Researcher: The target is a pectinesterase inhibitor domain-containing protein from Cuscuta sect. Cleistogrammica.

Target sequence: MKSSAFSIHVFHLLVAGALFISPSAADVPLSPAPSPCLAATENNDTAEFIRTSCQSTLYPEICYHSLVAYAGSVQRDHAKLALAAIGVSLRGATQAAAHVKSLSASSQAATSAAAALRDCFSALRDTVDQMRDSLAQMRQLGGDTEALRFQISNVQTWMSAAETNEDTCLDGFESVADGPLKTDVCDRVGKVVRLTSNALALVNYFAN

Starting minibinder: RRRRRRSSSEISEELDEIADKAFEAFFSNDDSSSFSPFDIVFDLIEELINADDGDDDDFDPDELISKLKSALSELESS

The two are predicted to dock like this:
Amino acid sequence: MKSSAFSIHVFHLLVAGALFISPSAADVPLSPAPSPCLAATENNDTAEFIRTSCQSTLYPEICYHSLVAYAGSVQRDHAKLALAAIGVSLRGATQAAAHVKSLSASSQAATSAAAALRDCFSALRDTVDQMRDSLAQMRQLGGDTEALRFQISNVQTWMSAAETNEDTCLDGFESVADGPLKTDVCDRVGKVVRLTSNALALVNYFAN
Amino acid sequence: RRRRRRSSSEISEELDEIADKAFEAFFSNDDSSSFSPFDIVFDLIEELINADDGDDDDFDPDELISKLKSALSELESS
């Protein structure tokens, strides 16, 4: 009989968590008698579930900060976490597309960036469409194992295509002279790339 | 009757707020349906983003934003 390294790891985390969750800052609800909702001393902190899951992503801090507000609806469900991450990436892509559109309208006299802005807006529209398709699929997961694999494969394909479109936008700015407009677009779209990468990583983790 | 003139940057800021609220409502709604009021709100968001200002007489971004806010309110109450 072999204690799995996973069991030892979980026990070690609980011990470390107990040391960290010394209730030095929780005087008020210090230690009411265990409520029925807390009787099992199980971890009710879904924020910690999110933090742990985010460690598998390339950008764990962005992952945690973008998702922790949804802890209540995610609970401890990997599929709901991936759905939330796609939703966060869709929000970011939508806002980036609107911003790029506004820059394109306001910078029509600056012809050196105009084509890059138009091409970027077109790419980000495709990103938004692919993320909407991914989100809709994640809300309708169902059926047997083969149906689920196909549905998740669709999401993986669409999210990968979304990231490629974001990269296409950024690549279009390589020929644009450095300046505030290029920095602004590249910073905003770069953030969307990181959100997209994290969402795809969480989908891949769920798939495995 | 005074027409509001919105610049492209003001539209972008309004969309930031609307997108934030739409996603908060979406995640507060446990409905797993893919054809939700959320899709209606997003169709309106894309219509606003894709709007071409070539014909300014008939297209009024303020009216579309008002329509979008009404749709968002229905999403938040569903």

Modeller: None of these binders has been made or assayed, so every structure and outcome is a prediction.

Researcher: The first candidate has binder edits F42V and D53N. F42, in the second helix, rests against target L90, T94 and R132, while loop residue D53 has no steady partner. What happens?

Modeller: The pair is expected to hurt badly, leaving no reliable binding pose. Valine probably cannot fill the ring's space, though D53N could contribute.

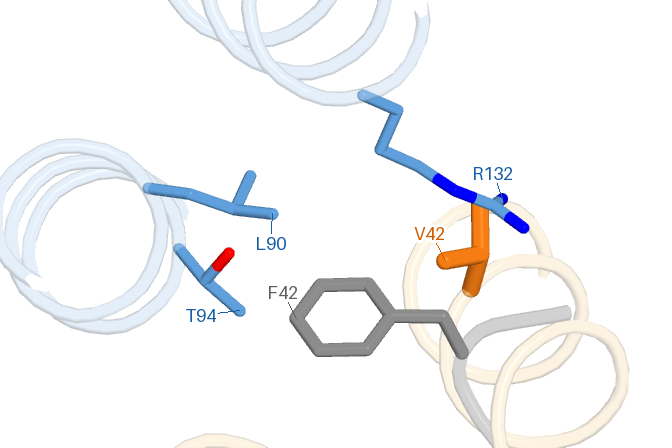
F42V overlaid on the earlier pose near target L90, T94 and R132, with the old side chain gray, the new orange and target residues blue. Only one of the repeated predictions is pictured each time, with dashes for its possible hydrogen bonds; the description keeps to bonds found in a majority of the models.

Researcher: What about F26N with S34Q? F26, in the first helix, lies against target L135 and R139, and S34 grazes R139.

Modeller: These are expected to hurt, and the binder's placement becomes uncertain. A small, polar asparagine is likely a poor cover for L135.

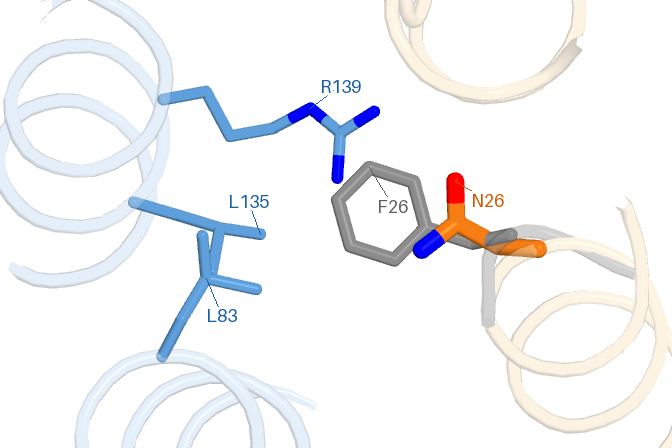
F26N with target L83, L135 and R139.

Researcher: And D31P with F42E? Loop residue D31 only brushes target R139, and F42 sits on L90, T94 and R132.

Modeller: Expect them to hurt greatly. No dependable pose emerges. Glutamate brings charge to a partly nonpolar patch, and proline may constrain the loop.

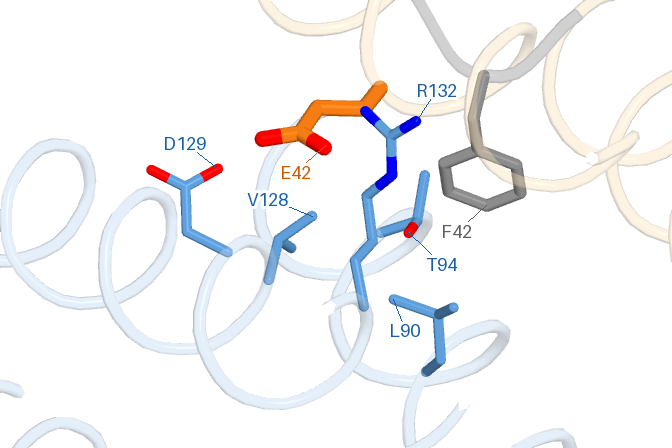
F42E overlaid on the earlier pose near target L90, T94, V128, D129 and R132.

Researcher: Next come D20G and E46L. D20 forms a salt bridge with target R91 and a hydrogen bond with Q95. E46 pairs with target R132 but lies near the negative D129.

Modeller: Together they are expected to help, making this the best design so far. L46 meets target V128, and G20 hardly reaches R91, which now pairs with binder D16. Trading charge repulsion for nonpolar contact plausibly outweighs the lost bonds, but neither edit appears alone.

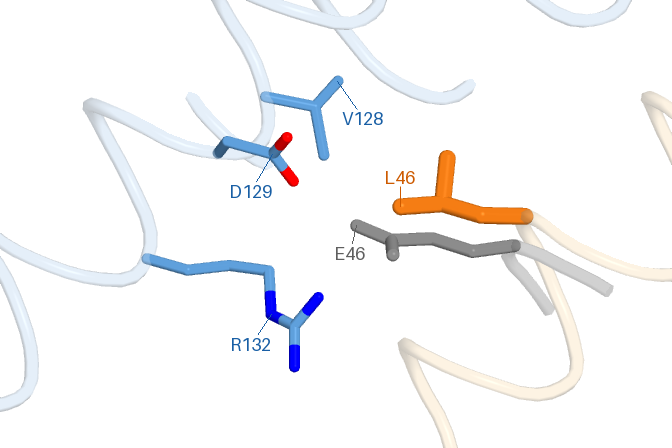
E46L with target V128, D129 and R132.

Researcher: Building on that, what do S12G and F27Y do? In the first helix, S12 touches target A98, and F27 nestles among Y70, S73, K80, L83 and A84.

Modeller: They are expected to hurt severely, with no trustworthy pose. Glycine may loosen the helix, or tyrosine's hydroxyl may not fit the pocket.

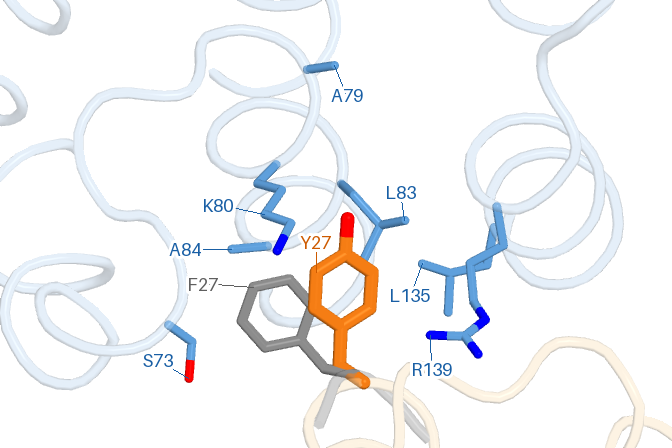
F27Y overlaid on the earlier pose near target S73, A79, K80, L83, A84, L135 and R139.

Researcher: How about F38Y and I45V in the second helix? F38 contacts target L135, and I45 skims T94.

Modeller: This candidate is also expected to hurt a lot, and its position is unresolved. A polar hydroxyl may be unwelcome beside leucine, while the shorter valine could leave a gap.

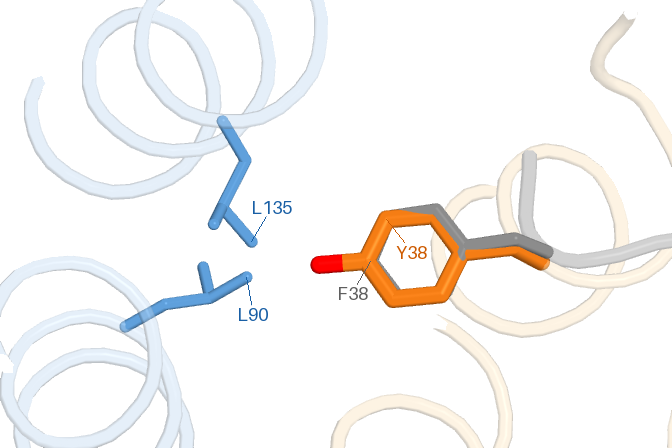
F38Y overlaid on the earlier pose near target L90 and L135.

Researcher: Suppose F42E comes with L46M? Here F42 touches target L90 and R132, and L46 touches V128.

Modeller: The edits are expected to hurt sharply, and no clear pose remains. Methionine keeps position 46 nonpolar, so I suspect the glutamate more.

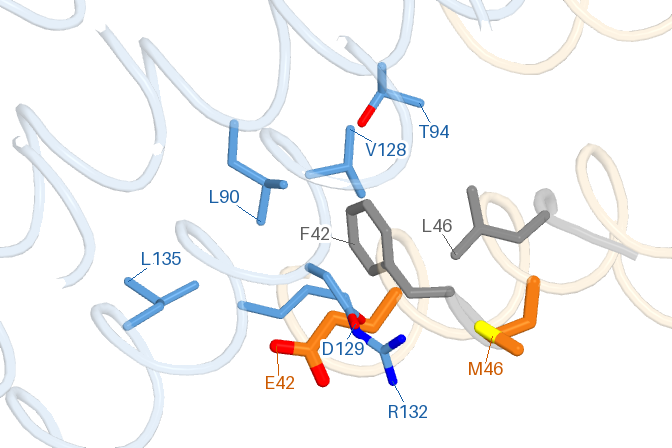
F42E and L46M with target L90, T94, V128, D129, R132 and L135.

Researcher: What of F26Y with F38T? Both rings lean on target L135, and F26 also meets R139, with a backbone hydrogen bond too.

Modeller: The combination is expected to hurt substantially. Without a credible pose, I can only infer that making both side chains more polar spoils the cover over L135.

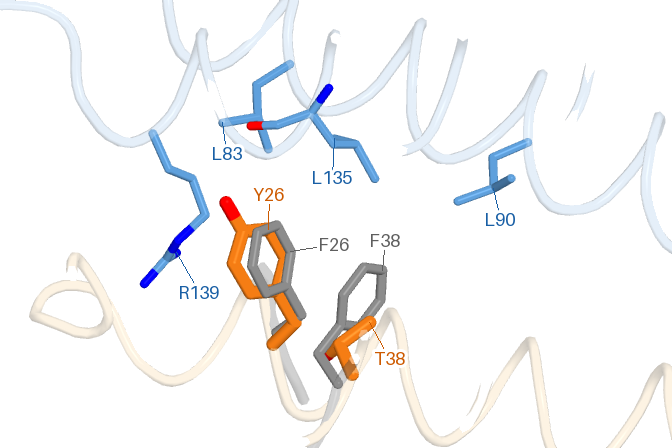
F26Y and F38T overlaid on the earlier pose near target L83, L90, L135 and R139.

Researcher: Then F26L with F42E, replacing the ring on target L135 and R139 and the ring on L90 and R132?

Modeller: Again the edits should hurt heavily, with the pose in doubt. F42E accompanies a large setback with each partner, suggesting that nearby R132 cannot make up for the lost ring. That leaves leucine's own effect unknown.

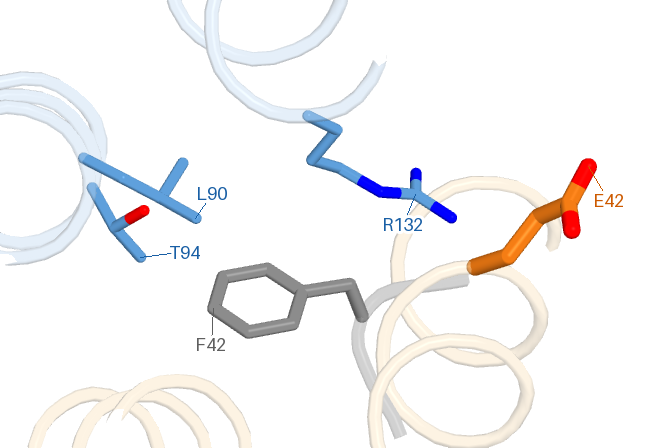
F42E overlaid on the earlier pose near target L90, T94 and R132.

Researcher: How does S8N with F42R fare? S8, early in the first helix, touches target S102, and F42 lies on L90 and R132.

Modeller: It is expected to hurt markedly, yielding no reliable arrangement. Arginine might repel R132, but valine and glutamate also fare poorly, so the likelier common cause is losing a large nonpolar ring.

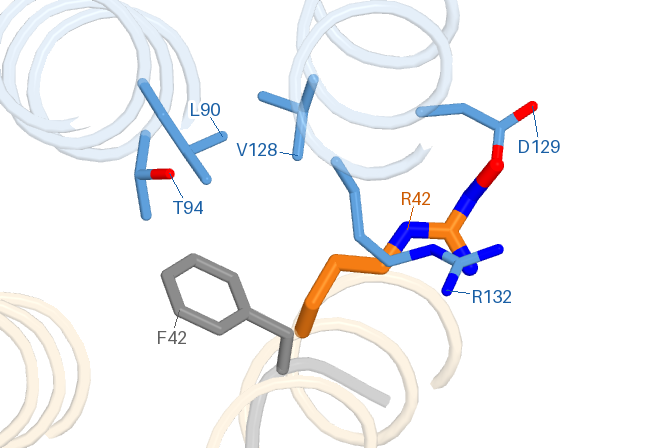
F42R with target L90, T94, V128, D129 and R132.

Researcher: And F26Y with I49V? F26 covers target L135 and R139, while I49, late in the second helix, fits against A98, K101 and F121.

Modeller: Though conservative, they are expected to hurt considerably, and the docking is uncertain. An added hydroxyl or a missing methyl could each disturb a close fit.

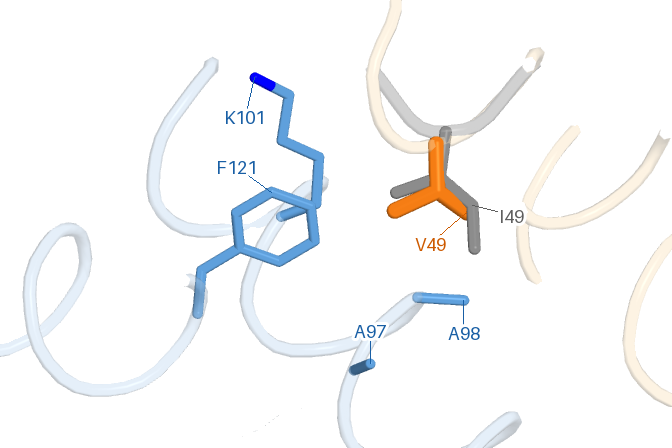
I49V with target A97, A98, K101 and F121.

Researcher: What about N29H and D43S? Loop residue N29 makes a backbone hydrogen bond with target R139, and D43 forms a salt bridge with R132.

Modeller: They should hurt a great deal, and no convincing pose appears. Serine gives up the charge pairing, and histidine may reshape the loop.

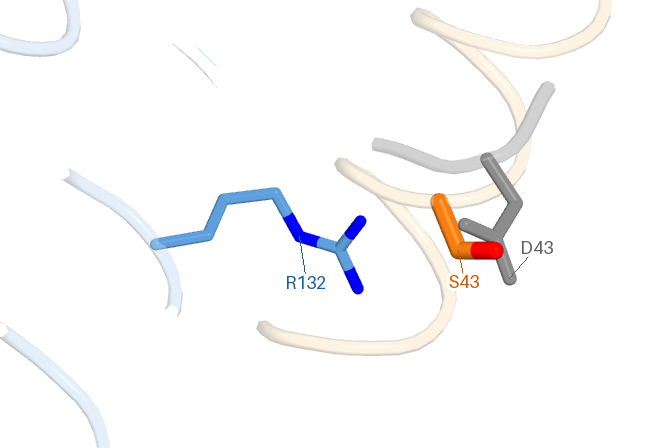
D43S with target R132.

Researcher: Now take G20R and S32Y. G20 has faint contact with target R91, as S32 does with Q140.

Modeller: This is expected to hurt strongly. Y32 reaches target K80, L83 and R139, while R20 presses against the likewise positive R91. Binder F26 and N29 lose their backbone bonds to R139, although D39 gains a salt bridge there. Repulsion and rearrangement probably cost more than the new contacts provide.

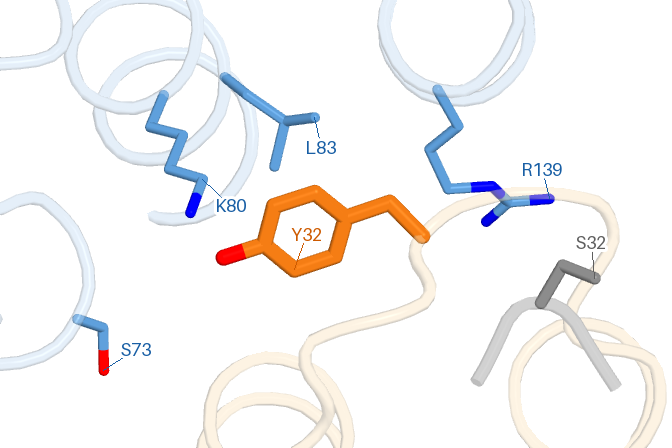
S32Y with target S73, K80, L83 and R139, the old binder overlaid on the new pose.

Researcher: What if F38D joins D43E? F38 rests on target L135, and D43 pairs with R132.

Modeller: Expect these to hurt badly, with the binder's position unclear. Aspartate, like tyrosine and threonine, adds polarity beside L135. Glutamate keeps the charge at 43, but its length may alter the pairing.

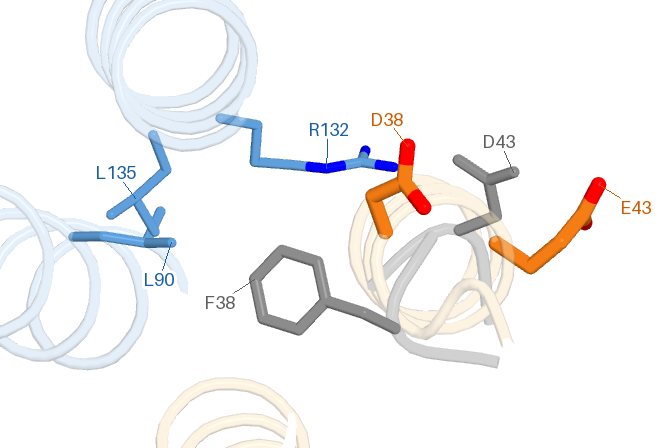
F38D and D43E overlaid on the earlier pose near target L90, R132 and L135.

Researcher: And F26K with F35L? F26 contacts target L135 and R139, and F35, in the second helix, contacts A136.

Modeller: They are expected to hurt greatly, leaving no dependable pose. Lysine could repel R139, though setbacks with every replacement at 26 hint that phenylalanine itself matters.

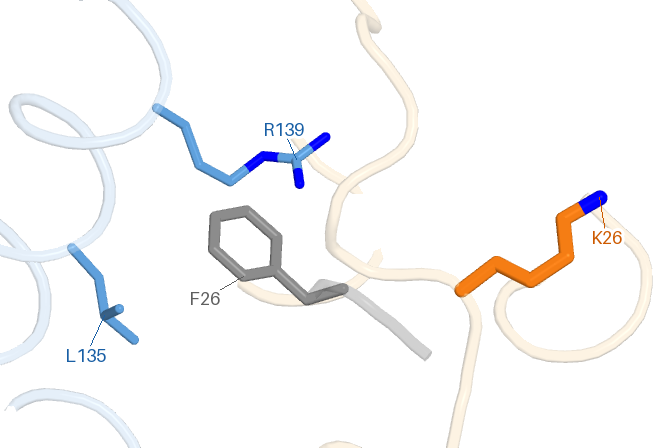
F26K overlaid on the earlier pose near target L135 and R139.

Researcher: What do S12I and D52Q do? S12 touches target A98, and D52, ending the second helix, has no consistent contact.

Modeller: They are expected to help greatly, giving a new best design so far. I12 sits on A98, and Q52 lightly touches target A98, K101 and S102. Binder F35 gains contact with L135 and F38 with L90, while S8 leaves S102. Isoleucine may cover A98 more fully, and glutamine removes a charge from a very acidic stretch, but their shares cannot be separated.

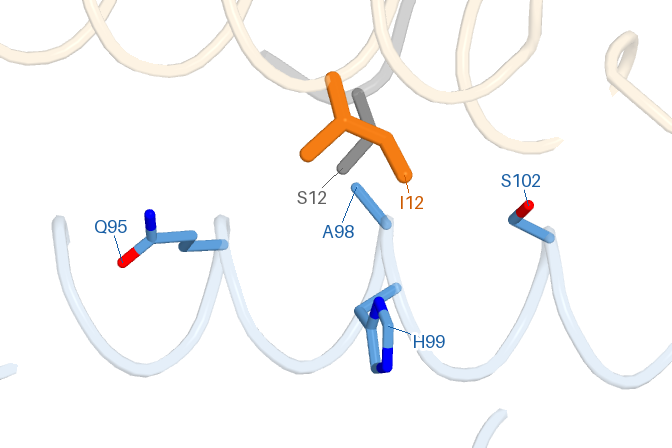
S12I with target Q95, A98, H99 and S102.

Researcher: Which design is best overall?

Modeller: That one, carrying S12I, D20G, E46L and D52Q. It is predicted to be far better than the start, with a confidently modelled interface.

Final sequence: RRRRRRSSSEIIEELDEIAGKAFEAFFSNDDSSSFSPFDIVFDLILELINAQDGDDDDFDPDELISKLKSALSELESS

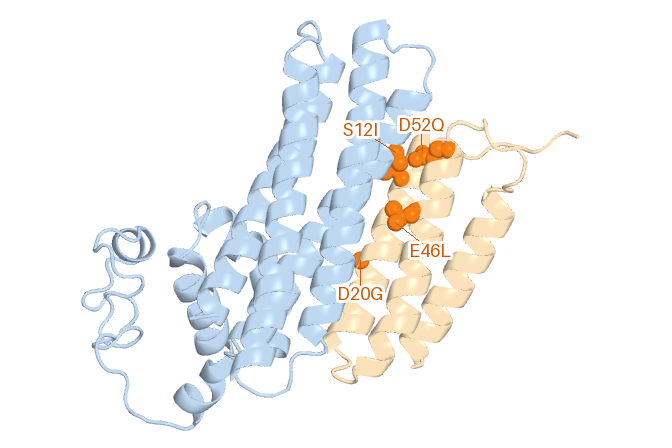
The final complex, with the target pale blue, the binder pale orange and side chains that differ from the start as orange spheres.

Researcher: So what does this target want from a binder?

Modeller: The predictions favor a nonpolar face against its helices. Binder F23 and F27 fill the region around target Y70, L83 and A84, while F26, F35 and F38 surround L135, and F42 covers L90 and T94. Aliphatic side chains suit the rest, with I12 on target A98, L46 on V128 and I49 on A98 and F121.

Acidic binder residues meet the target's positive charges: D16 with R91, D30 with K80, D39 and D43 with R132, and D53 with K101. The backbone at binder positions 26 and 29 holds target R139.

Since all edits come in pairs, single-position lessons are inferences. Still, the predictions favor keeping the phenylalanines, especially at 26, 38 and 42, and avoiding smaller, charged or hydroxyl-bearing replacements. They also argue against placing like charges beside target R91 or D129.